The site on HypA, a bacterial hydrogenase maturation factor, posed a mixed chemical problem. Along one strand, hydrophobic and acidic side chains alternated, with an aromatic residue on a neighbouring helix and another in a loop. A binder had to accommodate nonpolar surface, negative charge and backbone hydrogen-bonding groups within a short stretch. All structures and binding outcomes described here were computed, and none was measured.

Target sequence: MHELYLAESIINIVGDYAARDGFKKVNSVSLSYGRLSCIEAKTLQFAFDVQAKGTPAQGAALEFQVLPAIVHCFSCEKDLEVKAHTGTCPSCGGYEVILTAGTEELQILELDVD

Starting nanobody: EVQLQASGGGFVQPGGSLRLSCAASGSTFSTINIGWFRQAPGKEREFVSAITGSDVKVSYYADSVKGRFTISRDNSKNTVYLQMNSLRAEDTATYYCAPFDPDKDASEYGYWGQGTQVTVSS

Predicted structure:
């Protein structure tokens, strides 16, 4: 469901750019999202392929850049990359951490067009 | 106003790679569209690739370079790059960068500045 909405949004934005710039075919769409967002790349690709039919986005490959999750540990006074938000510092195990990156919403970075 | 300087050319073997740079000075870079053009001796200038300055970047490629060349921009360095892979002898030319206008063809650009030479030879 979330990926279905995201695919629709990508297709609408591509359509807006096609109307303004005059291109009729997109070869690829470069996207970014945070590692801790709830986006499944394969599910998004599938939803996109189905919904893009008959639009300038039809047949475009989606290319993903997954942005790292970062916590700041106040005890260690440094930033550390994490794979999941557990509420603890991966270095010292302390609880004085805040999440500073990793929940970024989906963004379109670039279109490769004909 | 913006001033553009192409660089990064050189001598390379067929199948090799080279990255060209188009550095901007004198004005705000992030909103201008920038194109790469090339001219071989005795031939007309031709379009190679372009990238827009919009929030969502739109990249264009001539058919002869699709799949081999990649255009990119780094607004923090005021630079556009052209990554050239799988180079062939027919890519030998002087490469120029200029503000890109999709409504103009290569013959309508009157001011090119200095180019950078790319030579592909065994």
């Amino acid at each position: 469901m979330h990926e279905l909405y995201l695919a629709e949004s990508i297709i609408n934005i591509v359509g807006d750019y096609a109307a303004r710039d005059g291109f009729k075919k997109v070869n690829s769409v470069s996207l970014s999202y945070g590692r801790l967002s709830c986006i499944e790349a394969k599910t998004l690709q599938f939803a996109f392929d189905v919904q893009a039919k008959g639009t300038p986005a039809q047949g475009a490959a989606l290319e993903f850049q997954v942005l790292p999750a970062i916590v700041h540990c106040f005890s260690c006074e440094k930033d550390l990359e994490v794979k999941a938000h557990t509420g603890t510092c991966p270095s010292c195990g302390g609880y004085e951490v805040i999440l500073t990156a990793g929940t970024e919403e989906l963004q379109i970075l670039e279109l490769d067009v004909d | 106003e913006v001033q553009l300087q192409a660089s990064g050319g050189g001598f390379v073997q067929p199948g090799g790679s080279l990255r060209l740079s188009c550095a901007a000075s004198g004005s705000t870079f992030s909103t201008i569209n920038i194109g790469w053009f090339r001219q071989a001796p005795g031939k007309e200038r031709e379009f190679v690739s372009a990238i827009t300055g919009s929030d969502v970047k739109v990249s264009y490629y001539a058919d002869s370079v699709k799949g081999r060349f990649t255009i990119s921009r780094d607004n923090s360095k005021n630079t556009v790059y052209l990554q050239m892979n799988s180079l062939r002898a027919e890519d030998t030319a002087t490469y120029y960068c200029a503000p890109f206008d999709p409504d103009k063809d290569a013959s309508e650009y009157g001011y090119w500045g200095q180019g950078t030479q790319v030579t592909v030879s065994s």

Residues were numbered sequentially along each chain, without an antibody numbering scheme. In the starting model, the binder's CDR2 lay alongside the target strand, with Lys57 and Ser59 forming backbone hydrogen bonds to it and Val56 and Val58 meeting its hydrophobic residues and their neighbours. In the framework, Tyr60 and Tyr61 rested against target Val113 and Asp112, respectively, and Lys66 formed a salt bridge with target Asp114.

In round 1, the binder carrying D55R/S59D in CDR2 showed a predicted loss of affinity relative to the starting design. Asp55 had only grazed target Tyr17 and Leu109, whereas Ser59 had hydrogen-bonded to Glu110 and, through its backbone, to Leu111 and Val113. The variant could not be placed reliably. An aspartate near Glu110 may have been repelled, but the two substitutions were not separated.

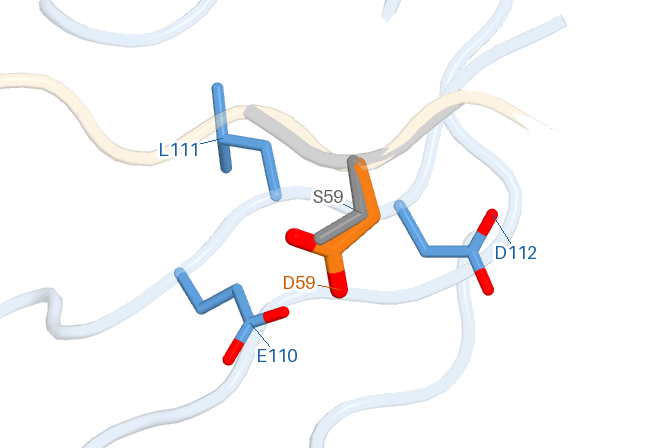
S59D overlaid on the earlier pose near target Glu110, Leu111 and Asp112, with the old side chain gray, the new one orange and target residues blue. Only one of the repeated predictions is pictured each time, with dashes for its possible hydrogen bonds; the text follows the consensus of the predictions, so the two can differ.

In round 2, taking on K57N resulted in weaker predicted binding. Lys57 had lain against target Glu110 while its backbone bonded to Leu109 and Leu111. Asparagine, which gave no dependable model, probably lacked the length and charge to complement the glutamate.

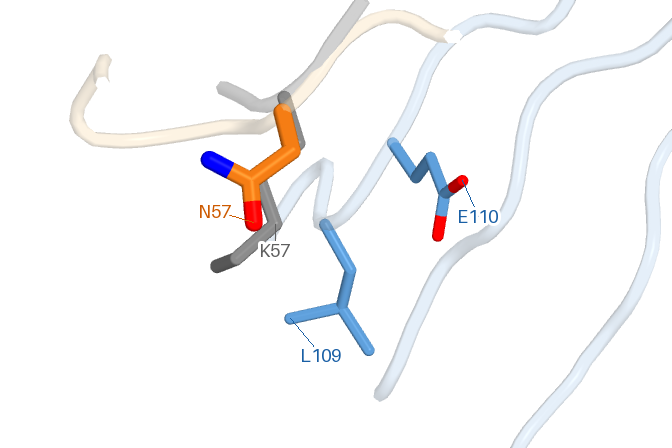
K57N overlaid on the earlier pose near target Leu109 and Glu110.

In round 3, the S54W substitution in CDR2 compromised computed affinity. Ser54 had made only marginal contact with target Tyr17, and the tryptophan variant's position was uncertain. The bulky indole may have been hard to accommodate beside the helix.

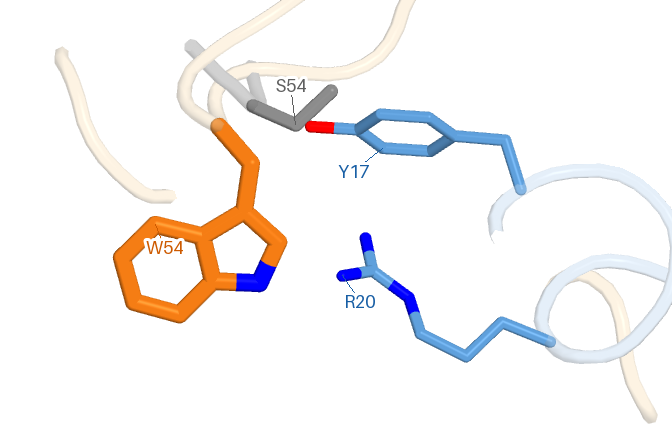
S54W with target Tyr17 and Arg20.

Round 4 introduced V56F, and predicted binding was impaired. Val56 had nestled among target Tyr17, Ile108, Glu110 and Leu111, where helix and strand met. Phenylalanine yielded no trustworthy complex, suggesting that a rigid ring fitted this space poorly despite being hydrophobic.

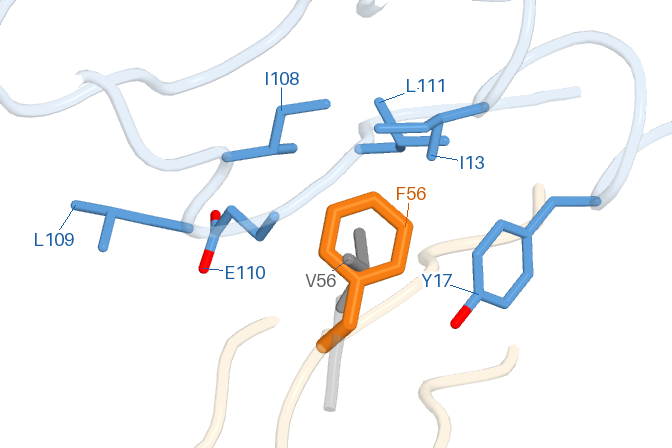
V56F with target Tyr17, Ile108, Glu110 and Leu111.

Following S59R in round 5, the modelled complex was more stable. Arginine kept the backbone bonds to target Leu111 and Val113, replaced serine's hydrogen bond to Glu110 with salt bridges to both Glu110 and Asp112, and lay against the latter. These acids project from the same face of the strand, where one long cationic side chain could apparently serve both. The variant became the best design so far.

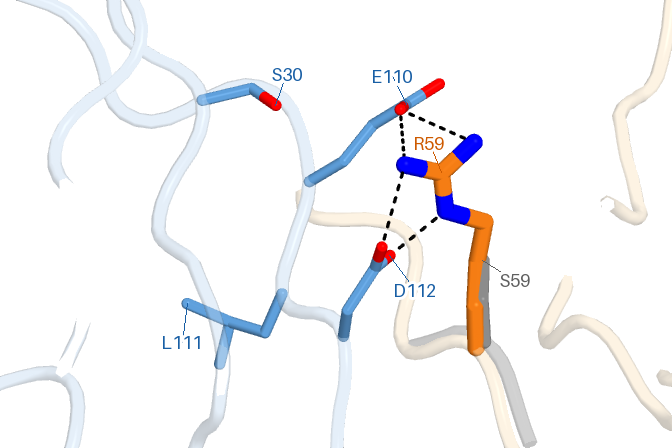
S59R with target Ser30, Glu110, Leu111 and Asp112.

In round 6, R59Y seemed to diminish predicted affinity sharply, and no reliable arrangement emerged. Tyrosine offered size and a hydroxyl group but could not reproduce the salt bridges to target Glu110 and Asp112, which pointed to charge as arginine's advantage.

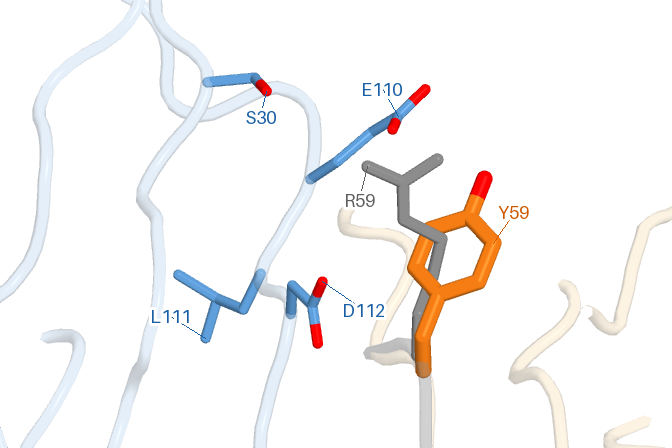
R59Y with target Ser30, Glu110, Leu111 and Asp112.

In round 7, the binder carrying V58A showed a large loss of computed affinity against the best design so far. Val58, on the opposite face of the binder strand from Arg59, had contacted target Phe23 and Val113. The alanine variant lacked a well-defined position, plausibly because a lone methyl group left this hydrophobic patch underfilled.

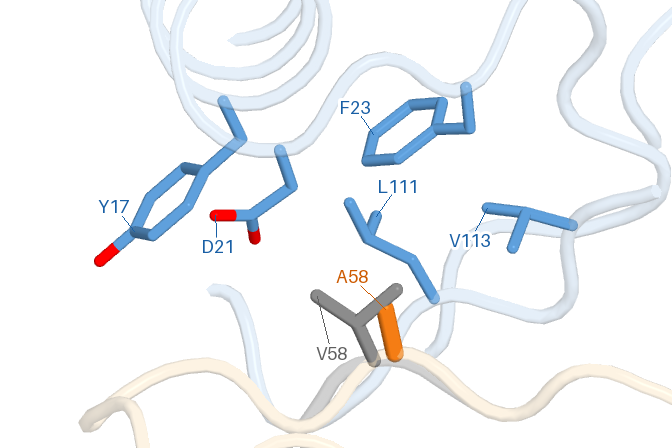
V58A with target Tyr17, Phe23, Leu111 and Val113.

In round 8, adopting D55N led to much weaker predicted binding, with no credible placement on the target. Asp55 had merely brushed target Leu109, so the contacts did not explain the size of this effect.

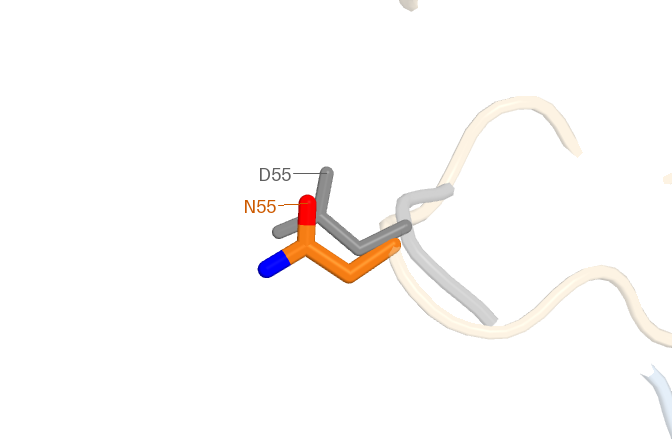
D55N, with no target residue close enough to be drawn.

In round 9, the K57R substitution boosted predicted affinity. Arginine retained lysine's backbone bonds to target Leu109 and Leu111 and its contact with Glu110, and added a salt bridge to that glutamate. Its longer reach and broad guanidinium group probably engaged the carboxylate more readily. It was carried forward with Arg59.

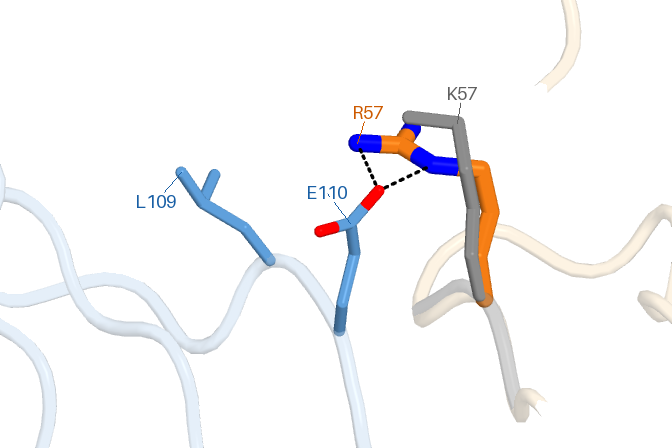
K57R with target Leu109 and Glu110.

Round 10 changed the binder by R57H, and computed binding suffered. Histidine preserved both backbone bonds but lost the side-chain contact and salt bridge with target Glu110. Strand pairing thus persisted, while the shorter, mostly neutral imidazole apparently could not replace arginine's contribution.

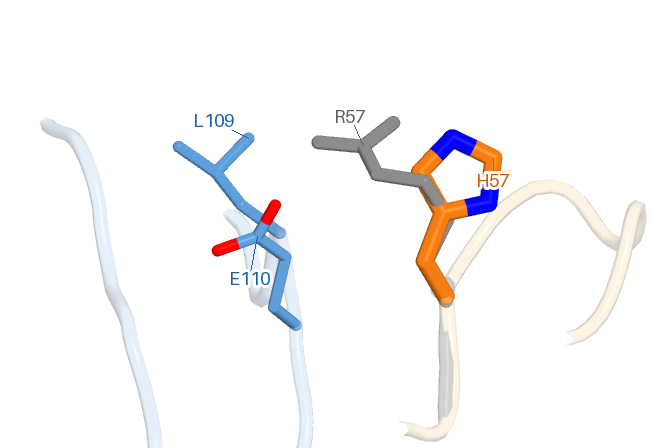
R57H with target Leu109 and Glu110.

Following R57M in round 11, the complex was predicted to be far less stable, and its geometry was unresolved. Methionine is long and flexible but cannot form a salt bridge with target Glu110, so length alone appeared insufficient. Why it fared worse than histidine was unclear.

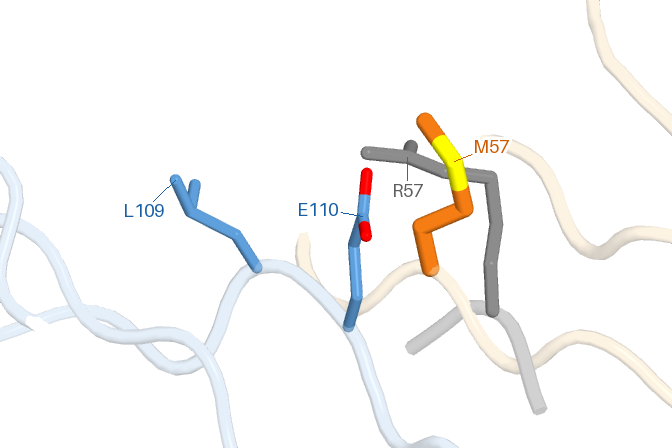
R57M with target Leu109 and Glu110.

In round 12, V56I appeared to enhance modelled affinity. Isoleucine met the same target residues as valine: Tyr17, Ile108, Glu110 and Leu111. One extra carbon on a similarly branched side chain may have filled the space more completely without the bulk of a ring. Ile56 joined the two arginines in the best design so far.

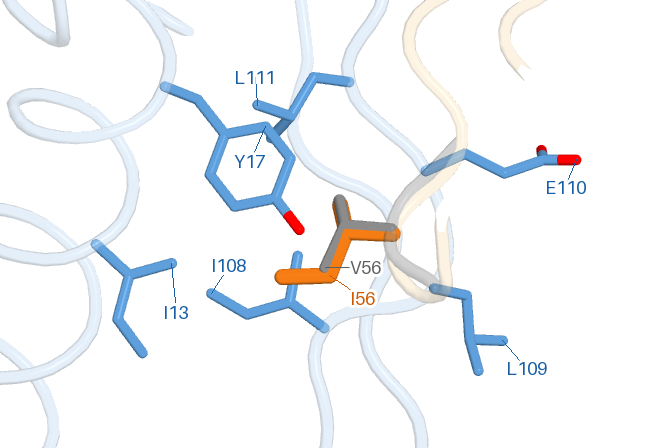
V56I with target Ile13, Tyr17, Ile108, Glu110 and Leu111.

In round 13, the binder carrying I56Q showed a steep fall in predicted affinity and could not be positioned with confidence. Glutamine would have put a polar amide among target Tyr17, Ile108 and Leu111, probably shedding water without finding compensating hydrogen bonds.

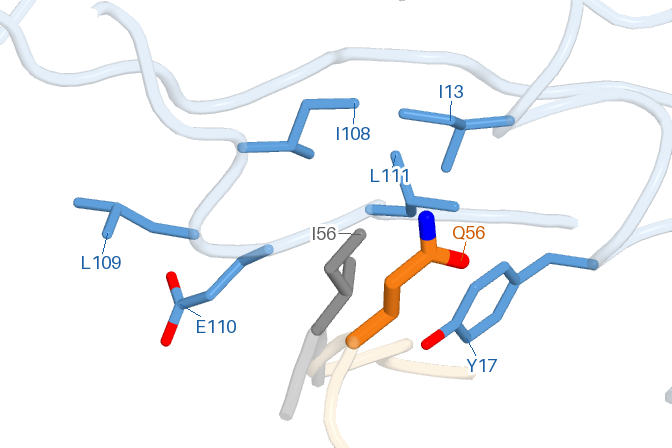
I56Q overlaid on the earlier pose near target Tyr17, Ile108 and Leu111.

In round 14, taking on V58I reduced computed binding. Val58 had touched target Tyr17, Phe23 and Val113 in the current model, and isoleucine kept these contacts while also reaching Leu111. The added contact did not account for the decline, although mild crowding was possible. Together with the alanine result, this suggested a narrow size preference.

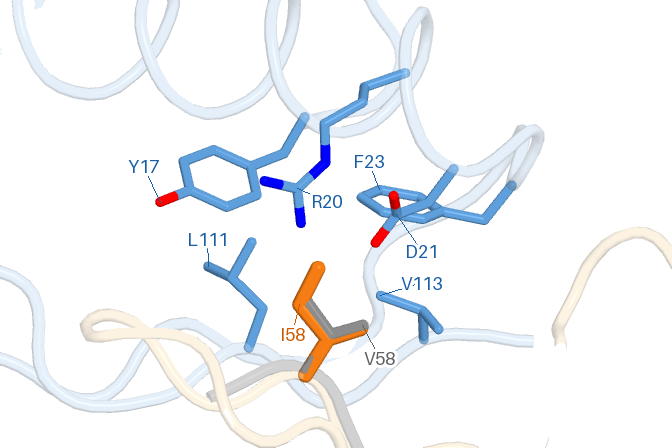
V58I with target Tyr17, Phe23, Leu111 and Val113.

In round 15, the D55S substitution lowered predicted affinity. Serine skimmed target Tyr17 as well as Leu109, the residue aspartate had grazed, so no lost contact explained the result. Since asparagine had also been unfavorable, the carboxylate may have helped to shape CDR2 itself.

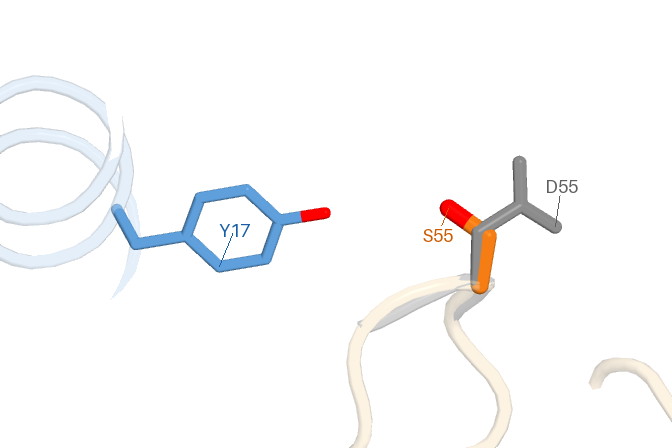
D55S with target Tyr17.

Round 16 introduced S54D/I56Y, and predicted binding was severely impaired. Ser54 had lain at the fringe of target Tyr17 and Arg20, while Ile56 had occupied the space between helix and strand. No dependable complex was obtained. A poorly fitting ring at position 56 would agree with the phenylalanine result, but the aspartate's share was unknown.

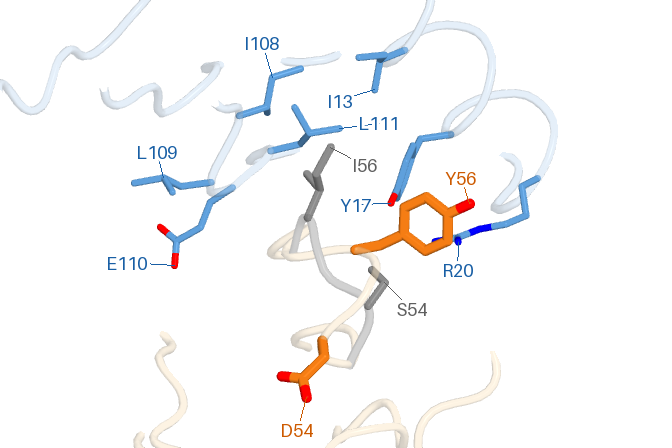
S54D/I56Y overlaid on the earlier pose near target Tyr17, Arg20, Ile108 and Leu111.

Following G53S/P102R in round 17, the modelled complex gained stability. Position 53 in CDR2 made no persistent target contact as either glycine or serine. In CDR3, Pro102 had only just reached target Asp21, whereas arginine lay against Gly22 and Phe23 in the target loop, without a salt bridge. The longer side chain may have extended the interface, though an indirect effect of Ser53 could not be excluded. Both substitutions were carried forward.

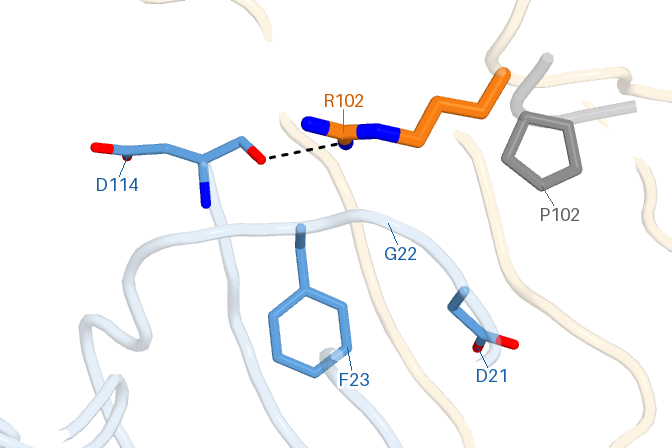
P102R with target Asp21, Gly22, Phe23 and Asp114.

In round 18, R57D/R59T seemed to diminish computed affinity greatly, leaving the binder without a reliable position. The pair removed both arginines that had bridged to target Glu110, one of which also reached Asp112, and put a negative charge near the glutamate. Lost attraction and added repulsion were both plausible, and their effects could not be apportioned.

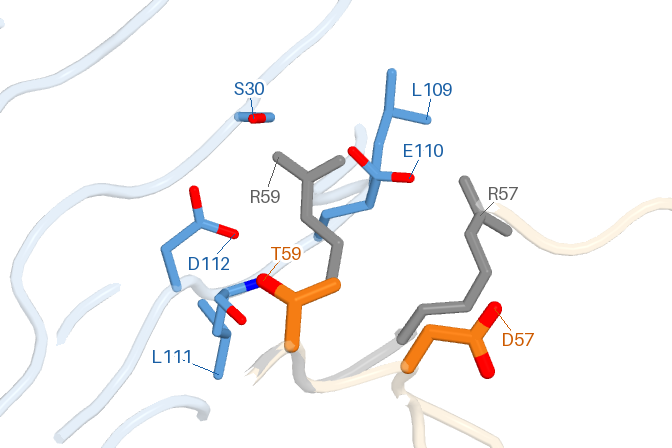
R57D/R59T overlaid on the earlier pose near target Leu109, Glu110, Leu111 and Asp112.

In round 19, the binder carrying V58I/R102P showed a predicted loss of affinity relative to the best design so far. Ile58 again added target Leu111 to valine's contacts, while the restored proline lost the contacts with Gly22 and Phe23 and made no lasting ones of its own. Because V58I had been unfavorable alone, this round did not establish the value of Arg102.

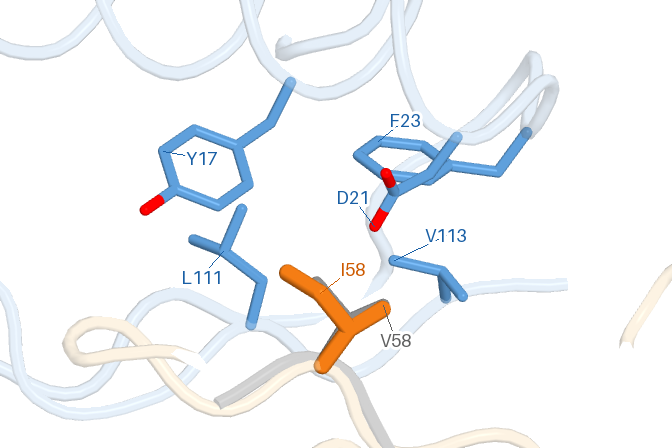
V58I with target Tyr17, Phe23, Leu111 and Val113.

The best design overall was that of round 17, carrying G53S/V56I/K57R/S59R/P102R. It was predicted to bind far better than the starting nanobody, and its interface was modelled with confidence.

Final sequence: EVQLQASGGGFVQPGGSLRLSCAASGSTFSTINIGWFRQAPGKEREFVSAITSSDIRVRYYADSVKGRFTISRDNSKNTVYLQMNSLRAEDTATYYCAPFDRDKDASEYGYWGQGTQVTVSS

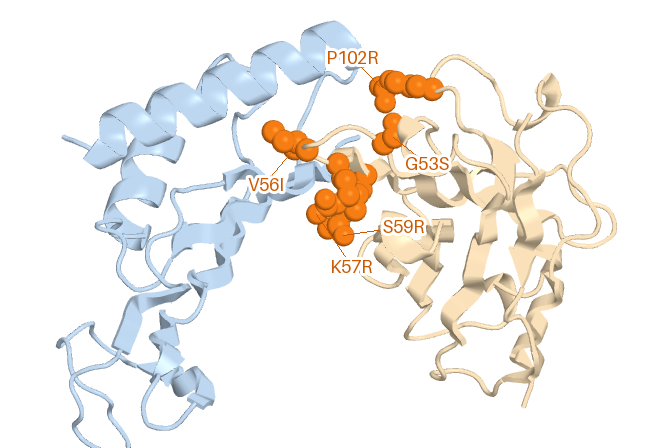
The final complex, with the target pale blue, the binder pale orange and side chains that differ from the start shown as orange spheres.

Overall, the predictions favored a binder whose CDR2 paired with the target strand, through backbone bonds from positions 57 and 59 to Leu109, Leu111 and Val113, and matched its alternating chemistry. On the acidic face, arginine was preferred at both positions, with Arg57 engaging target Glu110 and Arg59 spanning Glu110 and Asp112. On the hydrophobic face, branched aliphatic side chains of the appropriate size did best: isoleucine at 56 against target Tyr17, Ile108 and Leu111, and valine at 58 against Tyr17, Phe23 and Val113. Framework Tyr60 and Lys66 maintained contacts with target Val113 and Asp114 but were never varied, and Arg102 beside target Gly22 and Phe23 was supported only in combination with Ser53. The predictions argued against neutral or acidic replacements for the CDR2 arginines, aromatic or polar residues at 56, a smaller or larger residue at 58, tryptophan at 54, and replacing Asp55 despite its minimal contact with the target.